Side-chain changes in a minibinder against a DUF86 domain-containing protein

The target is a DUF86 domain-containing protein with the sequence: MNPFEKDKIVNLFKEFGEAVSKLKSLSMCEKKMFLSSFEKIDSAKYNFIVAIEAAIDICNHIISKERLGAPKDYAEVFKVMHKAGVFPSQFLESLVQMAKFRNLLVHLYWKVNDEMVYDILQKNLVDFDKFENYMKIYLRVYLHERSAHQSLYHSTRNRI

The starting minibinder has the sequence: SVRAELARVVAELKREAEKHGTPEAASVRRYVSAVAETELDKVAAEGFASLASNLIRKVRNPSYKRKLKRIRSLLQQI

The two are predicted to dock like this:
């Protein structure tokens, strides 16, 4: 893997982590306060899109680099990654639902139920943590030991 | 214990794979070294078990397959 490709994946993990951090902050808001604030609602919707897009971009980077296929939609991206051993089969269903939620947000933004967004903030942010952890385990097996970004991958693998 | 048995099988497979210079042996060495170097919580164990399934499909050496299946089984018990 050349240095520019490793820099891209590091930046994608940073973008992913920043979006997830904002979602976690929003998840601490009481339900009534969240639902009465268009600013919080729109911030949650936006950061869900950013986090899911970054997760897909991380997967596509690996699919391209390792020549794992040519997936045609987000659900197929996650299926290819599962076949490569990145995710166990029971987690794949969660990732497919994440792709469907992103499609709902992008194509039907103003029709997305705000209570559904709040429920996902309360119940499903752990899926982003799992995605990151599985991905870092895969990358630990398949990254060269002495890359310029080695400390980032080792640090995030143990605790981020 | 599960963790002690896992460490024994990982070390055995690592030593076995060190004897060969094939791409297959190199893949096995990368995998077992990562398992040995990682503190295994439940998510890490699940991730390595998933990777073992992929590697089991690819390796041809029956001893590698057998030990990888044993490692996967032990990881699933963590």
């Amino acid at each position: 893997m050349n240095p520019f490709e490793k820099d891209k994946i590091v930046n994608l993990f940073k973008e992913f982590g920043e979006a997830v951090s904002k979602l976690k902050s929003l998840s601490m808001c009481e339900k009534k306060m969240f639902l009465s604030s268009f600013e919080k609602i729109d911030s949650a919707k936006y950061n869900f899109i950013v986090a899911i897009e970054a997760a897909i971009d991380i997967c596509n980077h690996i699919i391209s680099k390792e020549r794992l296929g040519a997936p045609k939609d987000y659900a197929e991206v996650f299926k290819v990654m599962h076949k490569a051993g990145v995710f166990p089969s029971q987690f794949l269903e969660s990732l497919v639902q994440m792709a469907k939620f992103r499609n709902l947000l992008v194509h039907l933004y103003w029709k997305v139920n705000d209570e559904m967004v709040y429920d996902i903030l309360q119940k499903n942010l752990v899926d982003f943590d799992k995605f990151e952890n599985y991905m870092k385990i895969y990358l630990r097996v398949y990254l060269h030991e002495r890359s310029a970004h080695q400390s980032l991958y080792h640090s995030t693998r143990n605790r981020i | 214990s599960v963790r002690a048995e896992l460490a024994r099988v990982v070390a055995e497979l690592k030593r076995e794979a060190e004897k060969h210079g094939t791409p297959e042996a190199a893949s096995v060495r990368r995998y077992v070294s990562a398992v040995a170097e990682t503190e295994l919580d439940k998510v890490a164990a699940e991730g390595f078990a998933s990777l073992a399934s992929n590697l089991i499909r690819k390796v041809r050496n029956p001893s590698y397959k057998r030990k990888l299946k044993r490692i996967r089984s032990l990881l699933q018990q963590i």

All structures and binding changes described here are computed, and none has been checked by measurement.

The first mutant combines V43I, in the binder's third helix, with N61S, in a loop, and is predicted to strengthen binding. V43 rests against target N133 and Y134, and the isoleucine keeps both while also reaching K130. Position 61 makes no lasting contact in either form. The extra carbon at 43 plausibly covers more of the target helix, although the two mutations are not tested apart. Both are kept in the parent sequence, the best design so far, on which each new mutant is built and against which it is compared.

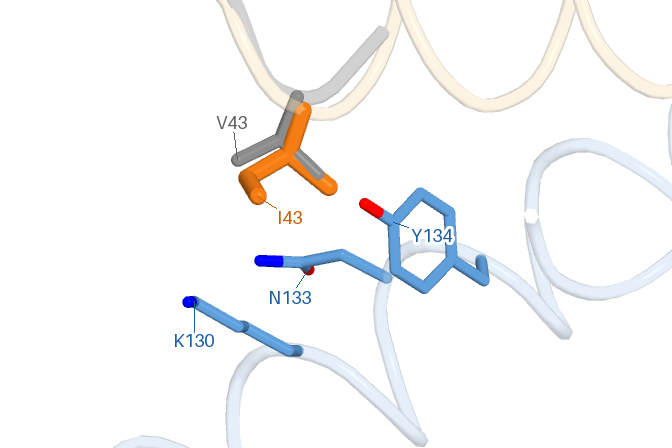
V43I beside target K130, N133 and Y134, with the old side chain in gray, the new one in orange and target residues in blue. The close-ups each come from a single predicted structure, whose polar contacts are dashed; the text follows the consensus of the predictions, so the two can differ.

With E37P in the binder's second helix and S50P in its third, predicted binding is greatly reduced. Proline at 37 gives up a hydrogen bond to target H144. At 50 it lies against target F87, P88 and Y134, but loses the serine's hydrogen bonds to the backbone of G85 and F87. New hydrogen bonds appear elsewhere while packing is lost, including that of binder A44 on target I137. Proline has no backbone NH, so it may also distort both helices. The parent sequence is retained.

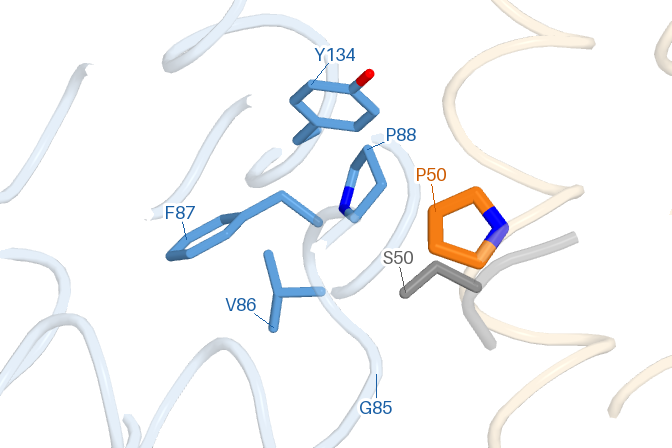
S50P with target G85, V86, F87, P88 and Y134.

K42P and I43E, neighbors in the third helix, together give a mutant that scores below the parent sequence. Position 42 stays out of steady contact, while E43 only grazes target N133 and leaves K130 and Y134 uncovered. Binder R57 also loses its hydrogen bond to the target K83 backbone. A carboxylate seems a poor substitute for hydrocarbon at 43, though the proline may contribute. Neither mutation is kept.

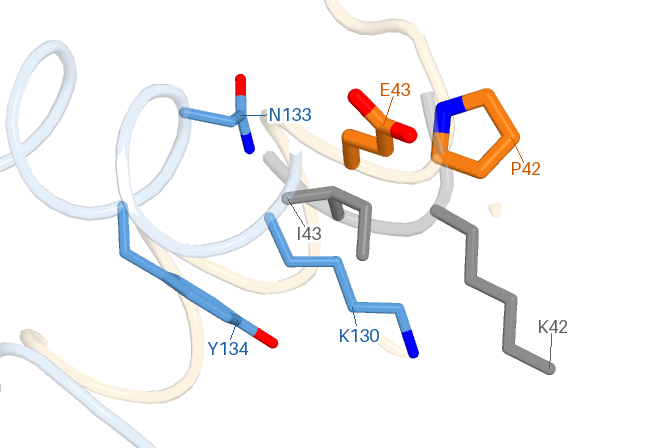
I43E and K42P with target K130, N133 and Y134.

The pair E37L and F48L, in the second and third helices, is predicted to weaken binding substantially. L37 cannot form the glutamate's hydrogen bond to target H144 and merely brushes R140. The ring of F48 spans target I137 and V141, whereas the smaller leucine reaches only I137. Binder A34, I43 and A44 lose packing too, suggesting a generally looser fit. The pair is dropped.

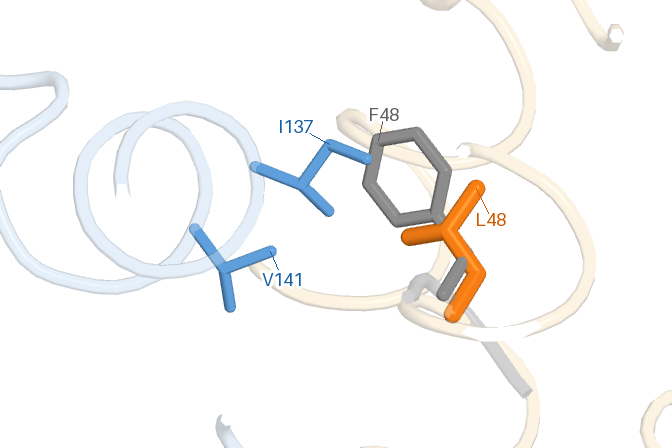
F48L with target I137 and V141.

A44R, alone in the third helix, is predicted to bind more weakly. The arginine still touches target I137 and adds a hydrogen bond to N133, and binder E37 gains a salt bridge with target R140. However, binder A34 comes away from target R140 and V141, and binder F48 from V141. The long side chain appears to buy polar contacts at the cost of close nonpolar packing, and alanine stays.

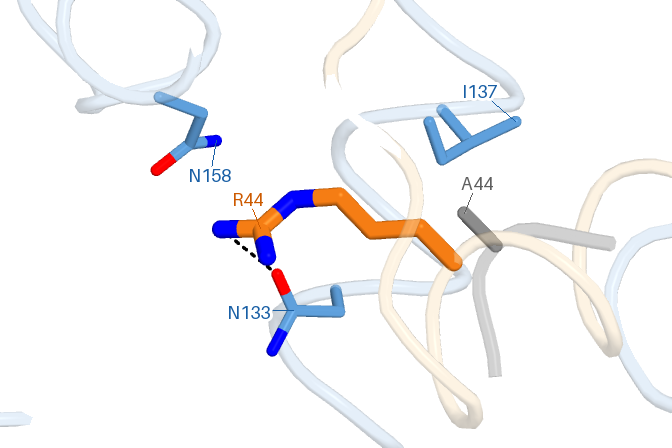
A44R with target N133, I137 and N158.

Introducing G47P and L51D into the third helix sharply reduces predicted binding. The mutant has no reliable bound arrangement, so only the old contacts can be read. G47 sits just within reach of target G85, Y134 and I137. L51 nestles among target G85, I137, Y138 and V141, and its backbone hydrogen-bonds to that of G85. Burying a charge there would be costly, as would a proline within the helix, and either could explain the result. Both are discarded.

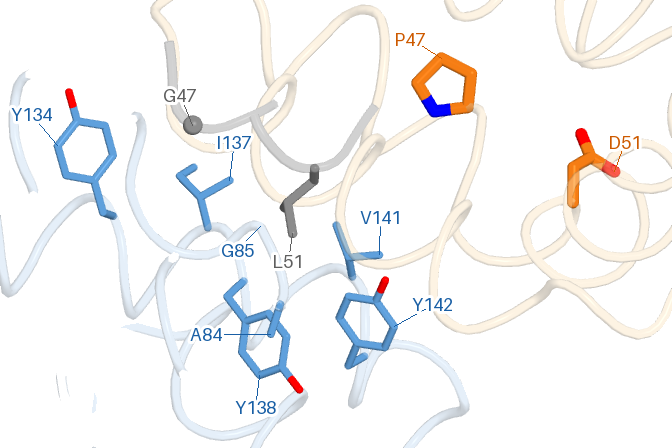
L51D and G47P, superimposed on the parent's pose, with target G85, Y134, I137, Y138 and V141.

A mutant carrying I43D and R57S, both in the third helix, scores below the parent sequence. D43 forms a backbone hydrogen bond with target N133 but gives up the isoleucine's packing, and S57 no longer reaches the target K83 backbone. Between them, binder S50 and L51 lose hydrogen bonds to the backbone of target F87 and G85, respectively. As with glutamate, an acid at 43 accompanies lost packing, though it is again not the only change. The parent sequence stands.

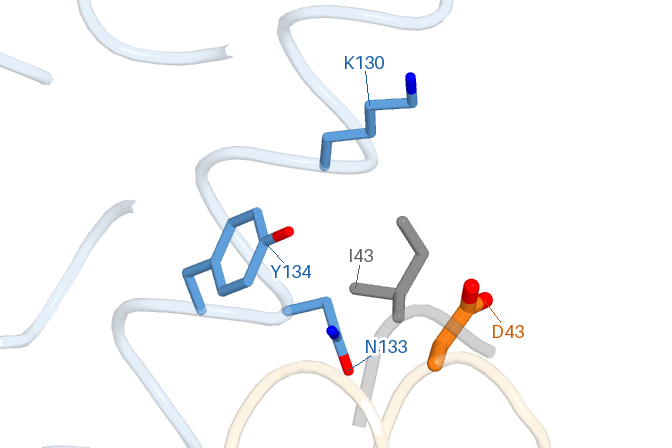
I43D with target K130, N133 and Y134.

The single mutation A34W, in the second helix, is predicted to weaken binding severely. The alanine's methyl group fits against target R140 and V141, whereas with tryptophan the complex cannot be modelled with confidence. The helices probably approach too closely here to admit an indole ring, and the mutation is not kept.

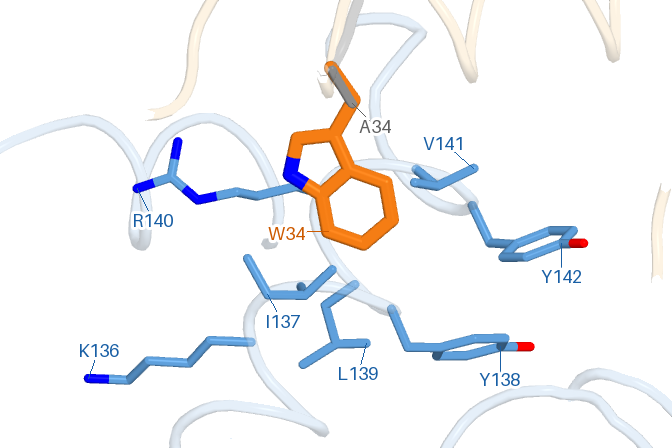
A34W, overlaid on the parent's pose, near target I137, R140 and V141.

When A34S is paired with R57W in the third helix, predicted binding is essentially unchanged. Serine keeps the contact with target V141 but not R140, and tryptophan loses the hydrogen bond to the target K83 backbone without finding another partner. Unless the two effects offset each other, position 34 tolerates another small residue and the R57 bond matters little. With no gain, the parent sequence remains.

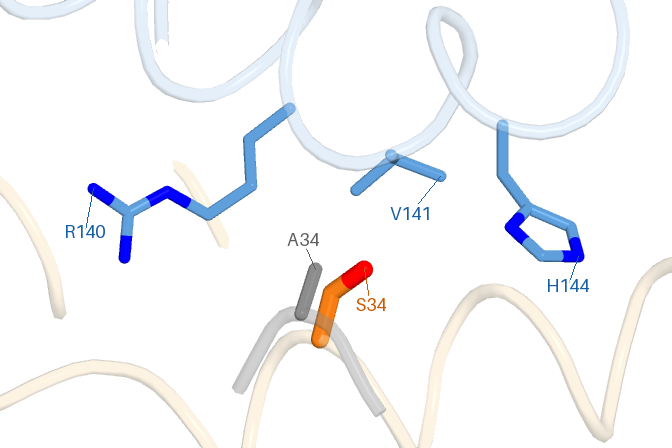
A34S with target R140, V141 and H144.

A34K and A44E, in the second and third helices, yield a mutant that scores far below the parent sequence. No dependable pose emerges. The two alanines normally lie close against the target, A34 on R140 and V141 and A44 on I137. Long, charged replacements probably crowd these sites, and the lysine would also bring a positive charge near R140. Both alanines are retained.

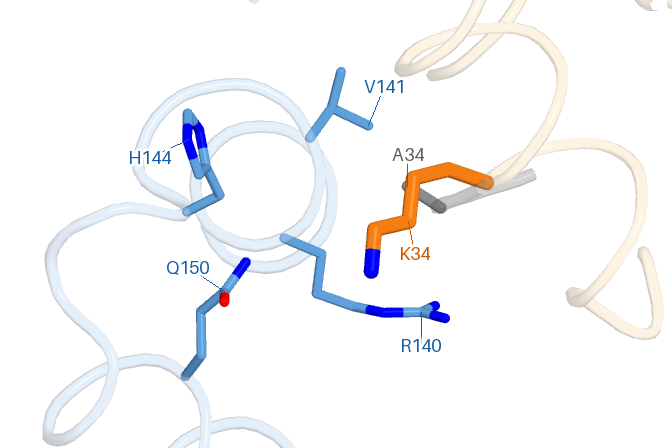
A34K with target R140, V141, H144 and Q150.

With V9F in the first helix and E46D in the third, predicted binding is improved. Position 9 has no steady contact with the target before or after. The shorter D46 still lies against target Y134 but loses the glutamate's hydrogen bond to it. These contacts do not explain the gain, which cannot be assigned to either mutation. Both enter the parent sequence.

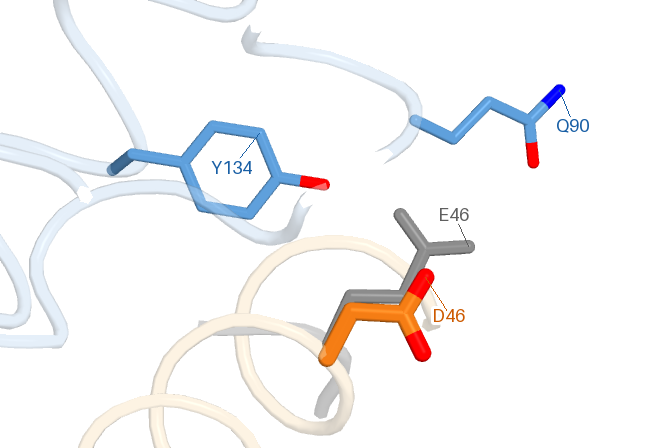
E46D with target Q90 and Y134.

The combination of A17V, in the first helix, and S50F, in the third, is predicted to bind much more weakly. The mutant's placement on the target is uncertain. A17 is not an interface contact, but S50 sits against target G85 and hydrogen-bonds to the backbone of G85 and F87. Phenylalanine, like proline earlier, lacks the hydroxyl and is probably too bulky for this loop, although an effect of valine on the binder's fold cannot be excluded. Neither is carried forward.

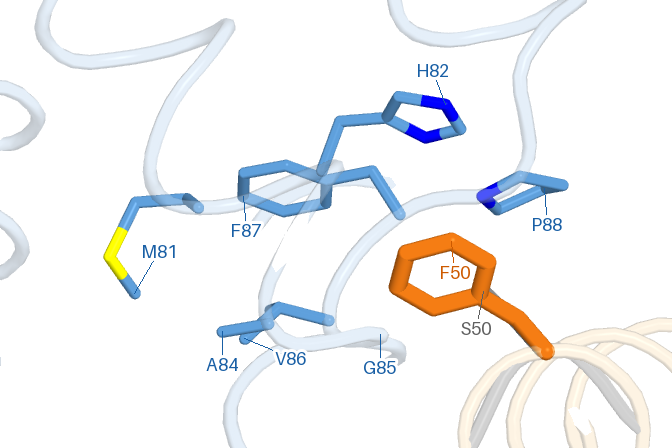
S50F, placed on the parent's pose, by the target segment from A84 to P88.

R30L in the second helix and N54Q in the third are together predicted to cause a large weakening of binding. Again no trustworthy complex is obtained. In the parent sequence, R30 lies against target E145, while N54 touches target A84 and hydrogen-bonds to the K83 backbone. Leucine removes a positive charge beside an acid, and glutamine may hold its amide too far out for the same bond. Their shares are unknown, and both are set aside.

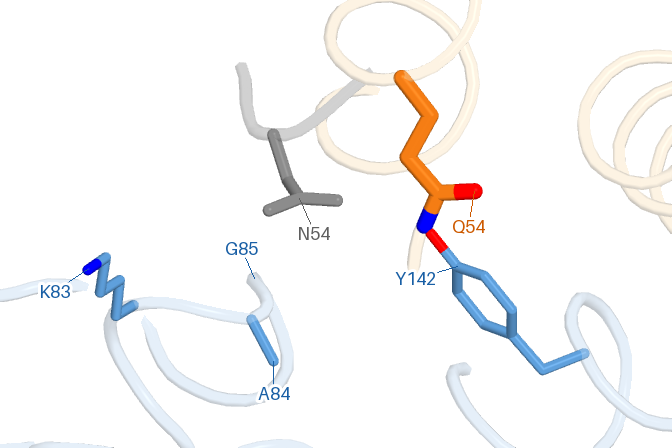
N54Q, superimposed on the parent's pose, with target K83, A84, G85 and Y142.

On its own, D46I in the third helix greatly reduces predicted binding. The isoleucine keeps the contact with target Y134 and adds P88, while binder R30 parts from target E145. The local contacts do not account for so large a loss. Since both glutamate and aspartate serve here, the position may favor an acidic or at least polar group over added hydrocarbon. D46 stays.

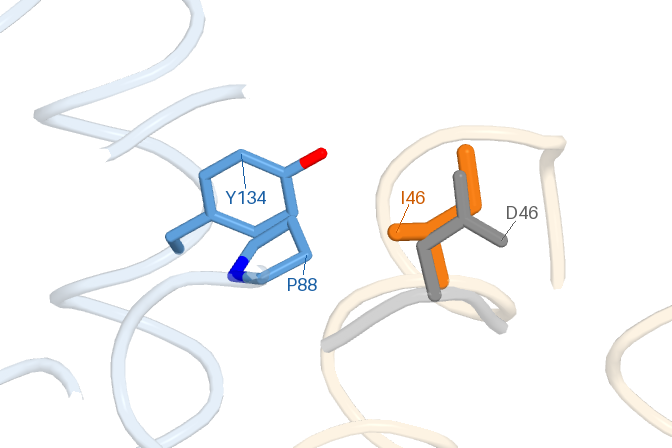
D46I with target P88 and Y134.

L51I, also alone in the third helix, is predicted to strengthen binding. The isoleucine preserves the backbone hydrogen bond to target G85 and the packing on I137, Y138 and V141, but no longer packs against G85 or Y142. Because it touches less of the target, the gain may come from shape: branching nearer the backbone could seat the side chain more comfortably in this nonpolar patch. I51 joins the parent sequence.

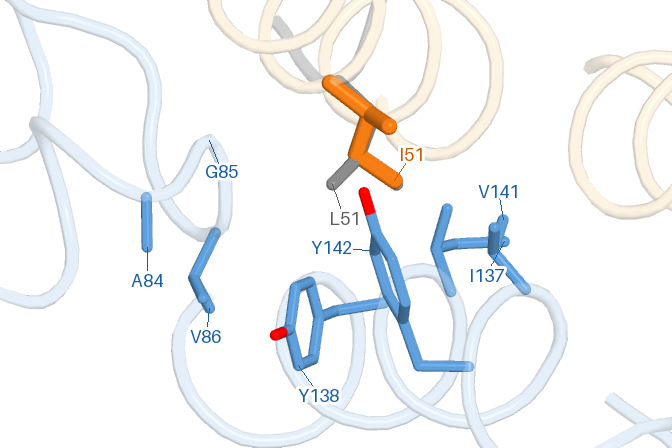
L51I with target G85, I137, Y138, V141 and Y142.

Reverting that position with I51L while adding N54D, a helical turn away, gives a mutant that scores far below the parent sequence. The leucine regains target G85 but misses V141. D54 still touches target A84, yet loses the hydrogen bond to the K83 backbone, as expected if that bond needs the donor NH2 of asparagine. Binder Y31 and I43 also lose packing. The reversal undoes a known predicted gain, and the aspartate probably deepens the loss. Neither is adopted.

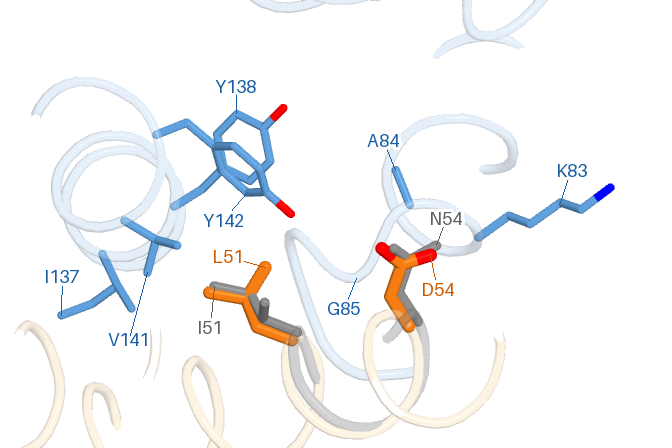
I51L and N54D with target K83, A84, G85, I137, Y138 and V141.

For A34N in the second helix together with I43V in the third, predicted binding is strongly reduced. N34 still contacts target R140 and V141, but V43 holds only Y134, losing N133. Despite some new contacts, binder E37 loses its hydrogen bond to target H144 and binder A44 leaves I137. A larger residue at 34 and a smaller one at 43 may together shift the binder's seating. The parent sequence is unchanged.

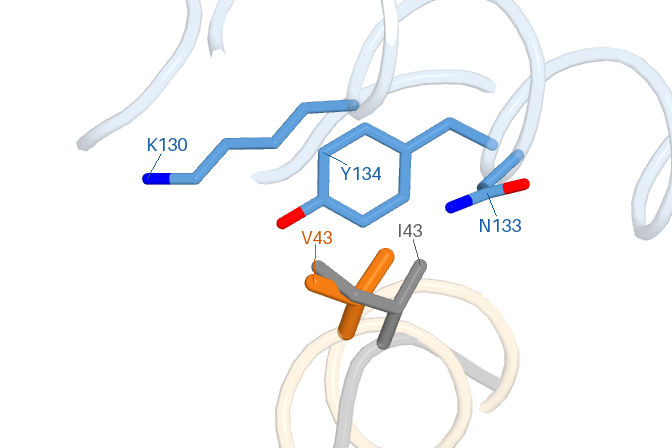
I43V with target K130, N133 and Y134.

Y31L in the second helix, combined with I43R in the third, is predicted to bind far more weakly. L31 touches target V141 as the tyrosine did. R43 lies against target N133 and forms a backbone hydrogen bond with it, but abandons Y134. Binder R30, E37 and A44 also lose their contacts with target E145, H144 and I137, respectively. A positive charge at 43 appears no more suitable than a negative one, though the lost ring at 31 may matter too. Both mutations are left out.

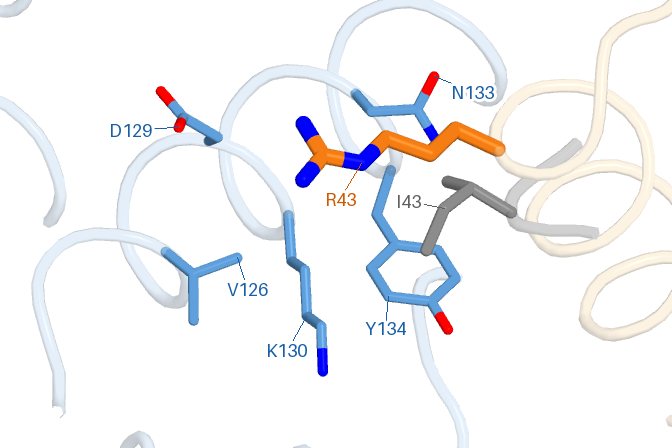
I43R with target K130, N133 and Y134.

The best design overall carries V9F, V43I, E46D, L51I and N61S. It is predicted to bind much more tightly than the starting minibinder, and its interface is modelled with confidence.

Its sequence is: SVRAELARFVAELKREAEKHGTPEAASVRRYVSAVAETELDKIAADGFASIASNLIRKVRSPSYKRKLKRIRSLLQQI

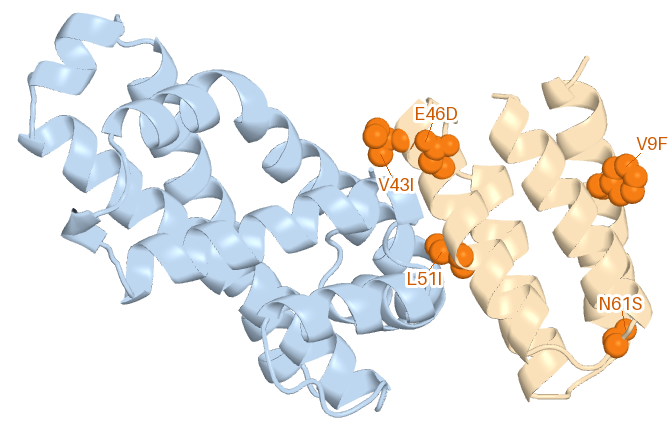
The final complex, with the target in pale blue, the binder in pale orange and the side chains that differ from the start as orange spheres.

The predictions favor a binder that covers the target's nonpolar stripe of Y134, I137, Y138 and V141 with closely fitted side chains. Isoleucine is preferred to leucine at binder position 51, the one improvement traced to a single mutation. Isoleucine at 43 and phenylalanine at 48 also appear well suited, on the evidence of paired mutations. Positions 34 and 44 favor small residues: alanine at both, with serine apparently tolerated at 34.

Around this stripe, the predictions favor polar groups of the right reach. Binder S50 and N54 hydrogen-bond to the target backbone at G85, F87 and K83, and binder E37 and T38 to target H144 and R140. Binder R30 lies against target E145, and aspartate at 46 is preferred to isoleucine beside target Y134. The bond made by binder R57 seems dispensable.

The models argue against bulk at 34, 44 and 50, charge at 43 and 51, loss of the asparagine at 54, and proline in the contacting helices, although many of these changes are seen only in pairs. They also suggest that fit matters more than added contact, since a new hydrogen bond or a larger nonpolar surface can accompany weaker predicted binding.